The target is a non-catalytic, expansin-related (EXPN) module protein from Agaricomycetes fungi. The site combines strands, short helices and loops, with hydrophobic patches set among polar and acidic groups. The binder is an antibody Fv, with its heavy chain (HC) and light chain (LC) numbered sequentially.

Target: MRLLVQLFALATLFTMTAAQNHTGTLFTFDPGLGACGFTNTSDQSVASVSQTFFSAFPGATENPNDNPICTHTLTITFHNTSVTAQIVDVCPGCPDFNVGLSPSAFTKFAPISQGIVNNVTWVVN

Starting design and first baseline: VH: QVQLVQSGAEVKKPGESVKVSCKASGYGFLISFLHWVRQAPGQGLEWMGWIFPASGETQYNEKFKGRVTITADKSTSTAYMELSSLRSEDTAVYYCARFKYRGAYWGQGTTVTVSS VL: DIQMTQSPSSLSASVGDRVTITCKASQNIYSWLAWYQQKPGKAPKLLISSATTLQSGVPSRFSGSGSGTDFTLTISSLQPEDFATYFCQQLDSLPFTFGQGTKVEIK

Modelled complex:
């Protein structure tokens, strides 16, 4: 019984490493001093997420600077293009699975004047 | 320096519409959400909705859905809020605002008076 | 919608007094709360973001505390320029909602 529990726990640990895909609208945003406590610029590959997603991230604390999500990147895929960016900020009032990219990262998908890309797929790494 | 400069005061009759403008400068207007909030005399603040100017996407407080329309003119960096079918209880100061995680910037406010 | 209940609705205090204003959310809003000061005829001025973060240029006598549903704005030593209405805003979810305000009058 104890040996079976240990084997089950190890198998569960391996299956829990699978990433969860999300679907939402990609917005471009103007970086600066963000929720993670870093100051970022438009030429850095950085991302923002909704406040709901940020606050619900496993291990989230009362201090946004200490949220474990701040040590993660995310990858956004649309058609055959993927971009990876460091999570640094939140988007107040955004729908749960909307995701933001700095201008330099966003332009891999669309011109700044377009401002959004609907139905992107993304995952936290 | 971020600035949000709004149009002047308006006096309206019930059933009319009002359109308030908000000219933005000092930040990336196209890529920042712009919000509208109102404050009736002696009352609290009430969020009306937002626009993302680059795309024209909007979200509205359900209380005002059907009567409020928020738009943006990309070439002039100006947002507009139009409220239709005005009632006396729509008498308020209307603000445009930019809410960031570590900042909030407000226009000077536009007084709209609805009187029969 | 998240209801923000603020207390007291008004208070009178002397210069140098410690002032405490509370704000209670109808559900967990984590730390997504802002405090504003508003003087007559003026737009709101942000004092505190994310429940505790003092904004640049705001005097250190202002502080914010709390998380979850219960939040407090404190003015450690009231000054004449602090007479105003103060209110909280939740930014956890749409629609954004505000407390009804606390009017601070100086004796």
């Amino acid at each position: 019984m104890r040996l079976l529990v240990q084997l089950f726990a190890l198998a569960t640990l391996f299956t829990m490493t699978a990433a969860q895909n999300h679907t939402g609208t990609l917005f471009t945003f103007d970086p600066g001093l963000g929720a993670c406590g870093f100051t970022n610029t438009s030429d850095q590959s950085v991302a923002s997420v909704s406040q709901t997603f940020f606050s619900a991230f496993p291990g989230a604390t009362e201090n946004p600077n200490d949220n474990p999500i701040c040590t993660h990147t995310l990858t956004i895929t649309f058609h055959n293009t993927s971009v990876t960016a460091q999570i640094v900020d939140v988007c107040p009032g955004c729908p749960d699975f909307n995701v933001g990219l700095s201008p330099s990262a966003f332009t891999k998908f669309a011109p700044i004047s377009q401002g959004i890309v609907n139905n992107v797929t993304w995952v936290v790494n | 320096q971020v600035q949000l400069v709004q149009s002047g005061a308006e006096v309206k009759k019930p059933g009319e519409s009002v359109k308030v403008s908000c000219k933005a400068s000092g930040y990336g207007f196209l890529i920042s959400f712009l919000h509208w909030v109102r404050q009736a005399p002696g009352q609290g603040l009430e969020w009306m909705g937002w626009i993302f100017p680059a795309s024209g996407e909007t979200q509205y407080n359900e209380k005002f859905k059907g009567r409020v329309t928020i738009t943006a003119d990309k070439s002039t960096s100006t947002a507009y809020m139009e409220l239709s079918s005005l009632r006396s209880e729509d008498t308020a100061v209307y603000y445009c605002a930019r809410f960031k995680y570590r900042g909030a910037y407000w226009g000077q406010g536009t007084t709209v008076t609805v009187s029969s | 919608d998240i209801q923000m209940t603020q207390s007291p609705s008004s208070l009178s205090a002397s210069v140098g007094d410690r002032v405490t204003i509370t704000c209670k959310a109808s559900q967990n809003i984590y730390s997504w709360l802002a405090w504003y000061q508003q003087k007559p005829g003026k737009a709101p001025k942000l004092l505190i973001s994310s429940a505790t973060t003092l904004q640049s240029g705001v005097p250190s006598r202002f502080s914010g505390s709390g998380s979850g549903t219960d939040f407090t704005l404190t003015i450690s030593s009231l000054q004449p320029e602090d007479f105003a209405t103060y209110f909280c805003q939740q930014l956890d979810s749409l629609p954004f909602t505000f407390g009804q305000g606390t009017k601070v009058e100086i004796k």

All structures and binding outcomes here are computer predictions, not measurements.

## Mutant 1

We begin with HC S55I + LC S50R. HC Ser55 rests against target Ile116, and LC Ser50 grazes target Pro64. The pair is expected to weaken the complex greatly. The model cannot place this mutant reliably, so no contacts explain the result, though both new side chains are larger and may crowd the interface.

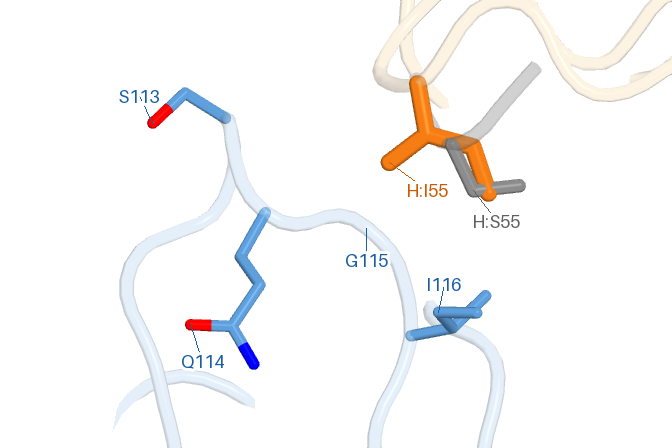
HC S55I beside target Gly115 and Ile116, with the old side chain gray, the new one orange and target residues blue. Here and below, any dashes link polar atoms that lie close in one sampled model; some don't hold up in repeat predictions, and the text doesn't count them.

## Mutant 2

In HC G28K + F52R, Gly28 starts out brushing target Asp30, while Phe52 lies against target Phe27, Thr28, Gly115 and Ile116. Predicted affinity is lower than the baseline's. HC Lys28 meets Asp30 and hydrogen-bonds to target Ser42, but HC Arg52 keeps only Phe27, and HC Phe33 loses target Phe27 and Cys91. A charged chain probably suits this largely nonpolar patch poorly.

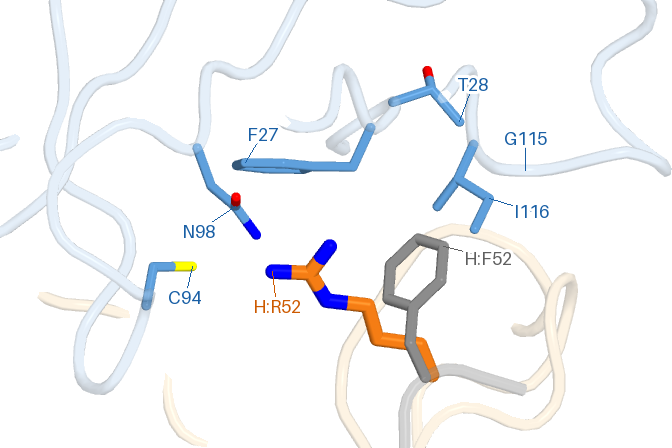
HC F52R near target Phe27, Thr28, Gly115 and Ile116.

## Mutant 3

Next is HC I31L + S55A + LC Y30A. HC Ile31 covers target Thr28, Phe29 and Asp30, HC Ser55 touches target Ile116, and LC Tyr30 leans on target Ser55. The computed verdict is inconsequential, and the baseline stays. HC Leu31 adds target Pro103, HC Ala55 retains Ile116, and LC Ala30 hardly reaches the target. Small gains and losses may cancel.

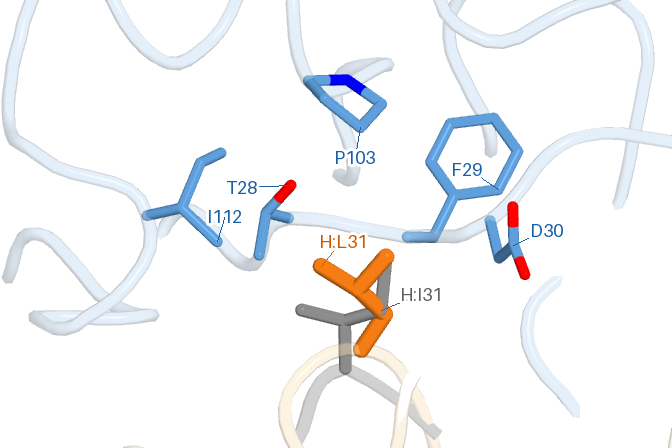
HC I31L by target Thr28, Phe29, Asp30 and Pro103.

## Mutant 4

HC S55A + K100R alters Ser55, on target Ile116, and Lys100, which skims target Asp30. I'd call this a predicted winner for binding, and it becomes the baseline. HC Ala55 keeps its contact, while HC Arg100 hydrogen-bonds to the Asp30 backbone. Arginine's broad, donor-rich tip may explain the gain, although neither change is tested alone.

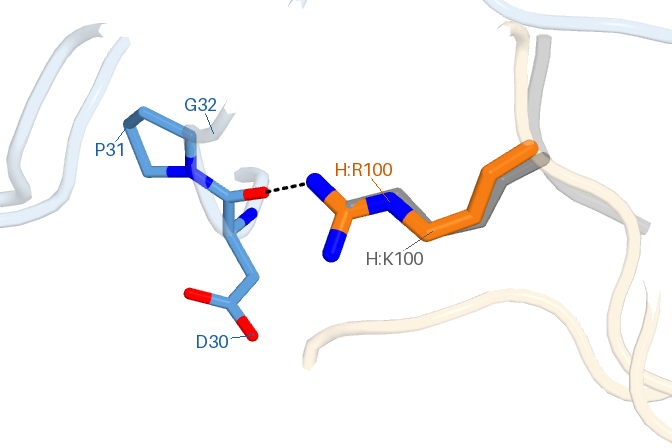
HC K100R beside target Asp30, Pro31 and Gly32.

## Mutant 5

HC F52L + R98P + Y101R replaces Phe52 on its patch, Arg98 in a salt bridge with target Asp30, and Tyr101 against target Gly34, Ala35 and Pro64. The combination is modelled as affinity-reducing. HC Arg101 touches target Leu33 and Ala35 and pairs with Asp89, but HC Leu52 only skims the patch, HC Pro98 has no lasting contact, and HC Arg100 loses its backbone bond. One new salt bridge apparently cannot cover these losses.

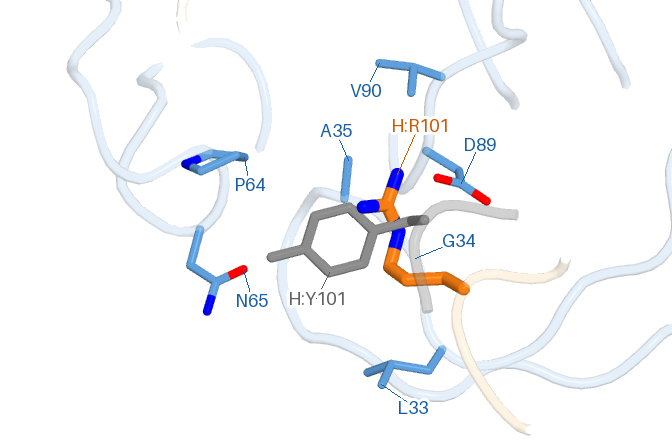
HC Y101R among target Leu33, Ala35, Pro64 and Asp89.

## Mutant 6

Now take HC I31E + F52V + LC S31N. HC Ile31 and Phe52 flank target Thr28, and LC Ser31 hydrogen-bonds to the backbone of target Glu62. The complex is expected to be much weaker. HC Glu31 keeps the old contacts, adding target Pro103 and a backbone bond to Asp30, but brings like charges together. HC Val52 reaches only target Phe27, and LC Asn31 loses the Glu62 bond. All three could contribute.

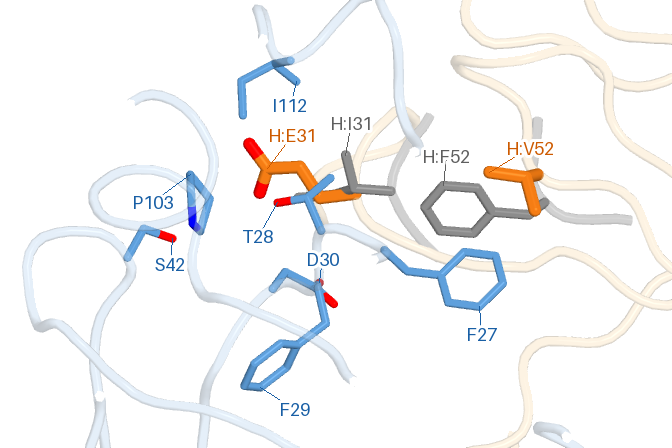
HC I31E + F52V near target Phe27, Thr28, Phe29 and Asp30.

## Mutant 7

HC F52Y adds a hydroxyl to the ring lying on target Phe27, Thr28, Gly115 and Ile116. Affinity is predicted to rise, and the change is carried forward. HC Tyr52 still presses on Gly115 and Ile116, and now hydrogen-bonds to the Thr28 and Gly115 backbones. Elsewhere, HC Tyr101 trades target Gly34 for Val90, and HC Arg102 bonds to target Asn65. This lone change earns the credit, probably by satisfying backbone groups while keeping a flat ring.

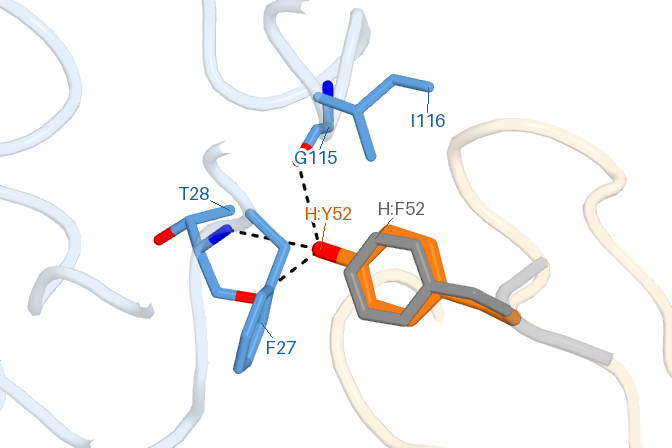
HC F52Y with target Phe27, Thr28, Gly115 and Ile116.

## Mutant 8

HC I31V + LC S31D changes the isoleucine over target Thr28 to Asp30 and the serine bonded to target Glu62. The computed verdict is strongly detrimental. HC Val31 keeps the same partners, but LC Asp31 loses the bond, and LC Trp32 lets go of target Phe54 and Ser55. Repulsion between the new aspartate and Glu62 is a plausible cause.

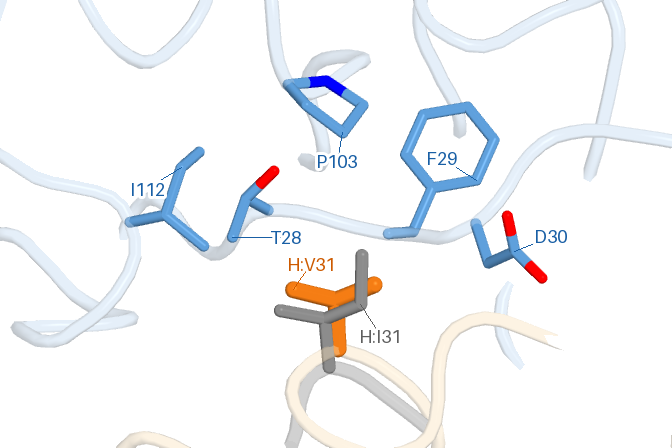
HC I31V against target Thr28, Phe29 and Asp30.

## Mutant 9

Both sites in HC S32N + R98L face target Asp30: Ser32 grazes it and Arg98 forms a salt bridge. I'd call this a loser for predicted binding, so the baseline holds. HC Asn32 remains marginal, HC Leu98 disengages, and HC Arg100 swaps its backbone bond for a salt bridge to Asp30. Leucine may be a poor neighbor for this acid.

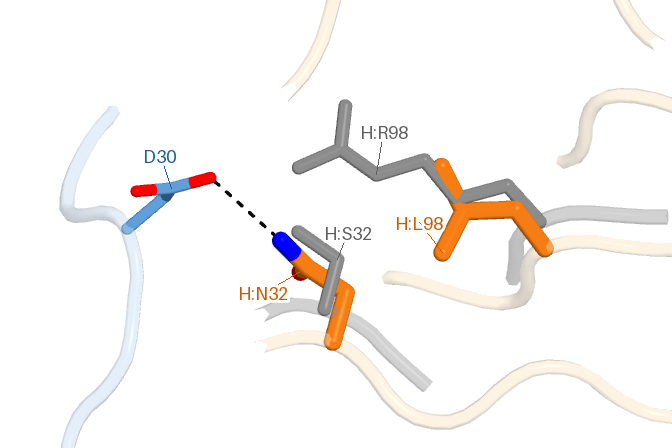
HC S32N + R98L near target Asp30.

## Mutant 10

HC G28N + G103E replaces two glycines. Gly28 now has a backbone hydrogen bond to target Asp30, and Gly103 has no regular partner. The pair is modelled as affinity-enhancing and joins the baseline. HC Asn28 rests on Asp30, while HC Glu103 just brushes target Leu33. HC Arg100 gains a salt bridge to target Asp89, and HC Arg102 reaches target Ala35, so the benefit may be indirect, through loop shape.

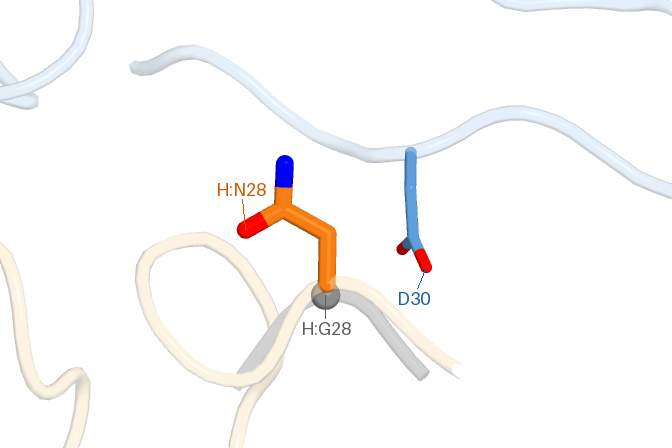
HC G28N beside target Asp30.

## Mutant 11

In HC A54G + LC S93K, the alanine lightly touches target Ile112 through Gly115, and the serine has no steady contact. The complex is expected to weaken. LC Lys93 hydrogen-bonds to target Thr52, while HC Gly54 skims only target Ser113 and Gln114. These contacts explain little, though glycine may loosen the loop carrying HC Tyr52.

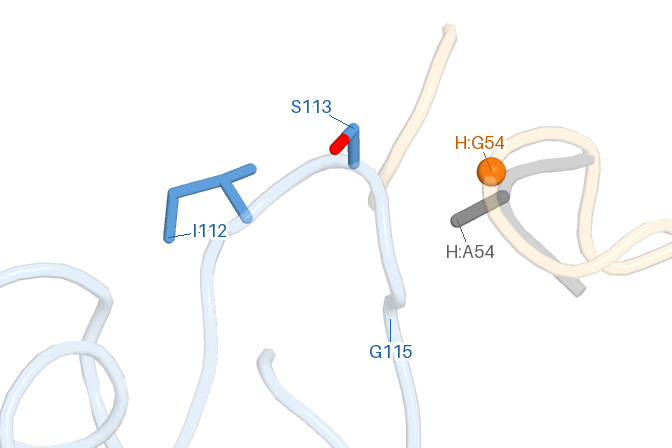
HC A54G near target Ile112, Ser113 and Gly115.

## Mutant 12

HC N28G + A54G + LC W32Y removes the side chains beside target Asp30 and Ile112. It also replaces a tryptophan that spans target Ala35, Gln51, Phe54, Pro64 and Val90 and hydrogen-bonds to target Ser55. Predicted affinity falls far below the baseline's. HC Gly28 recovers its backbone bond, and HC Gly54 again makes little contact. LC Tyr32 bonds to Gln51 and Ser55 but abandons the nonpolar partners. Lost packing and two flexible glycines may share the blame.

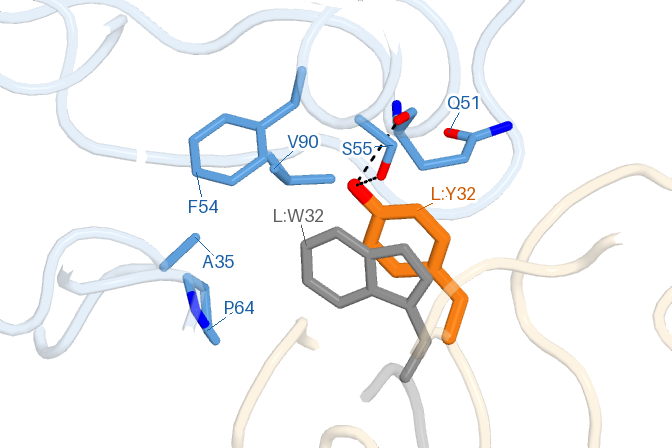
LC W32Y among target Gln51, Phe54, Ser55 and Val90.

## Mutant 13

HC I31V + LC W32L + D92L changes the isoleucine on target Thr28 to Asp30, that same wide-reaching tryptophan, and an aspartate grazing target Gln51. The computed verdict is beneficial, making this the baseline. HC Val31 keeps its partners, and LC Leu32 sits on target Gln51 and Pro92. LC Leu92 also meets Gln51 and bonds backbone-to-backbone with target Gly93, while LC Tyr30 gains Gln51 and Thr52. The light chain seems to resettle favorably, despite losing the Glu62 bond and several tryptophan contacts.

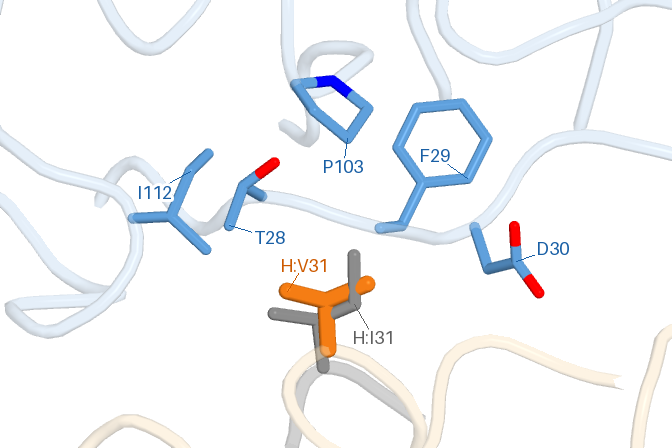
HC I31V over target Thr28, Phe29 and Asp30.

## Mutant 14

HC R98H + LC Y30Q replaces the arginine paired with target Asp30 and the tyrosine lying on target Gln51, Thr52 and Ser55. I'd call it neutral for predicted binding, so it is not adopted. LC Gln30 hydrogen-bonds to all three, but LC Leu92 loses its Gly93 bond. HC His98 disengages, and HC Arg100 takes over the salt bridge. These exchanges may balance.

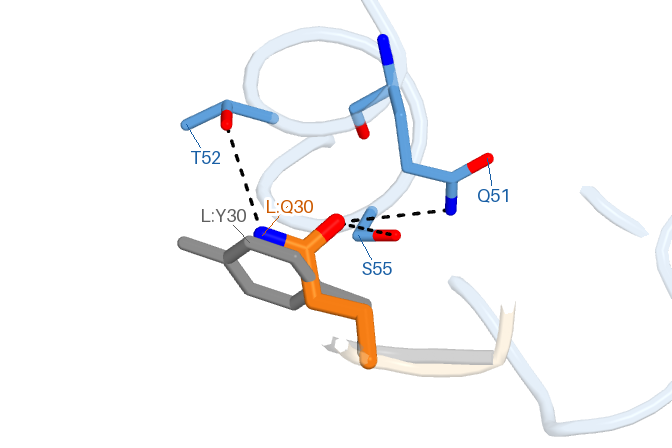
LC Y30Q beside target Gln51, Thr52 and Ser55.

## What the target wants

The best design is mutant 13, carrying HC G28N + I31V + F52Y + S55A + K100R + G103E and LC W32L + D92L. It is confidently modelled and predicted to bind far better than the start.

Final design: VH: QVQLVQSGAEVKKPGESVKVSCKASGYNFLVSFLHWVRQAPGQGLEWMGWIYPAAGETQYNEKFKGRVTITADKSTSTAYMELSSLRSEDTAVYYCARFRYREAYWGQGTTVTVSS VL: DIQMTQSPSSLSASVGDRVTITCKASQNIYSLLAWYQQKPGKAPKLLISSATTLQSGVPSRFSGSGSGTDFTLTISSLQPEDFATYFCQQLLSLPFTFGQGTKVEIK

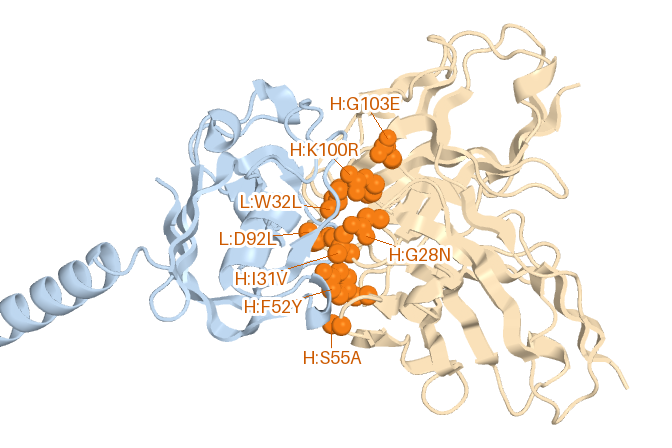
The final complex, with the target pale blue, the binder pale orange and changed side chains as orange spheres.

The predictions most clearly favor tyrosine at HC 52, whose ring and hydroxyl both engage the target. Mutants with arginine, leucine or valine there fare worse. Around target Thr28 to Asp30, they favor an aliphatic residue at HC 31, asparagine at HC 28 and arginines at HC 98 and 100, although losing Arg98 can be offset. HC Phe33 and Ala55 meet target Phe27 and Ile116, while HC Tyr101 and Arg102 hold the loop around target Ala35.

On the light chain, the predictions favor leucines at 32 and 92, which work with Leu91 and Phe96 around target Gln51, Pro92 and Gly93. LC 30 appears tolerant. They discourage acids facing target Asp30 or Glu62, replacing LC Ser31, glycine at HC 54, and added bulk at HC 55 and LC 50 together. These cautions all come from combined changes, so no single culprit is established.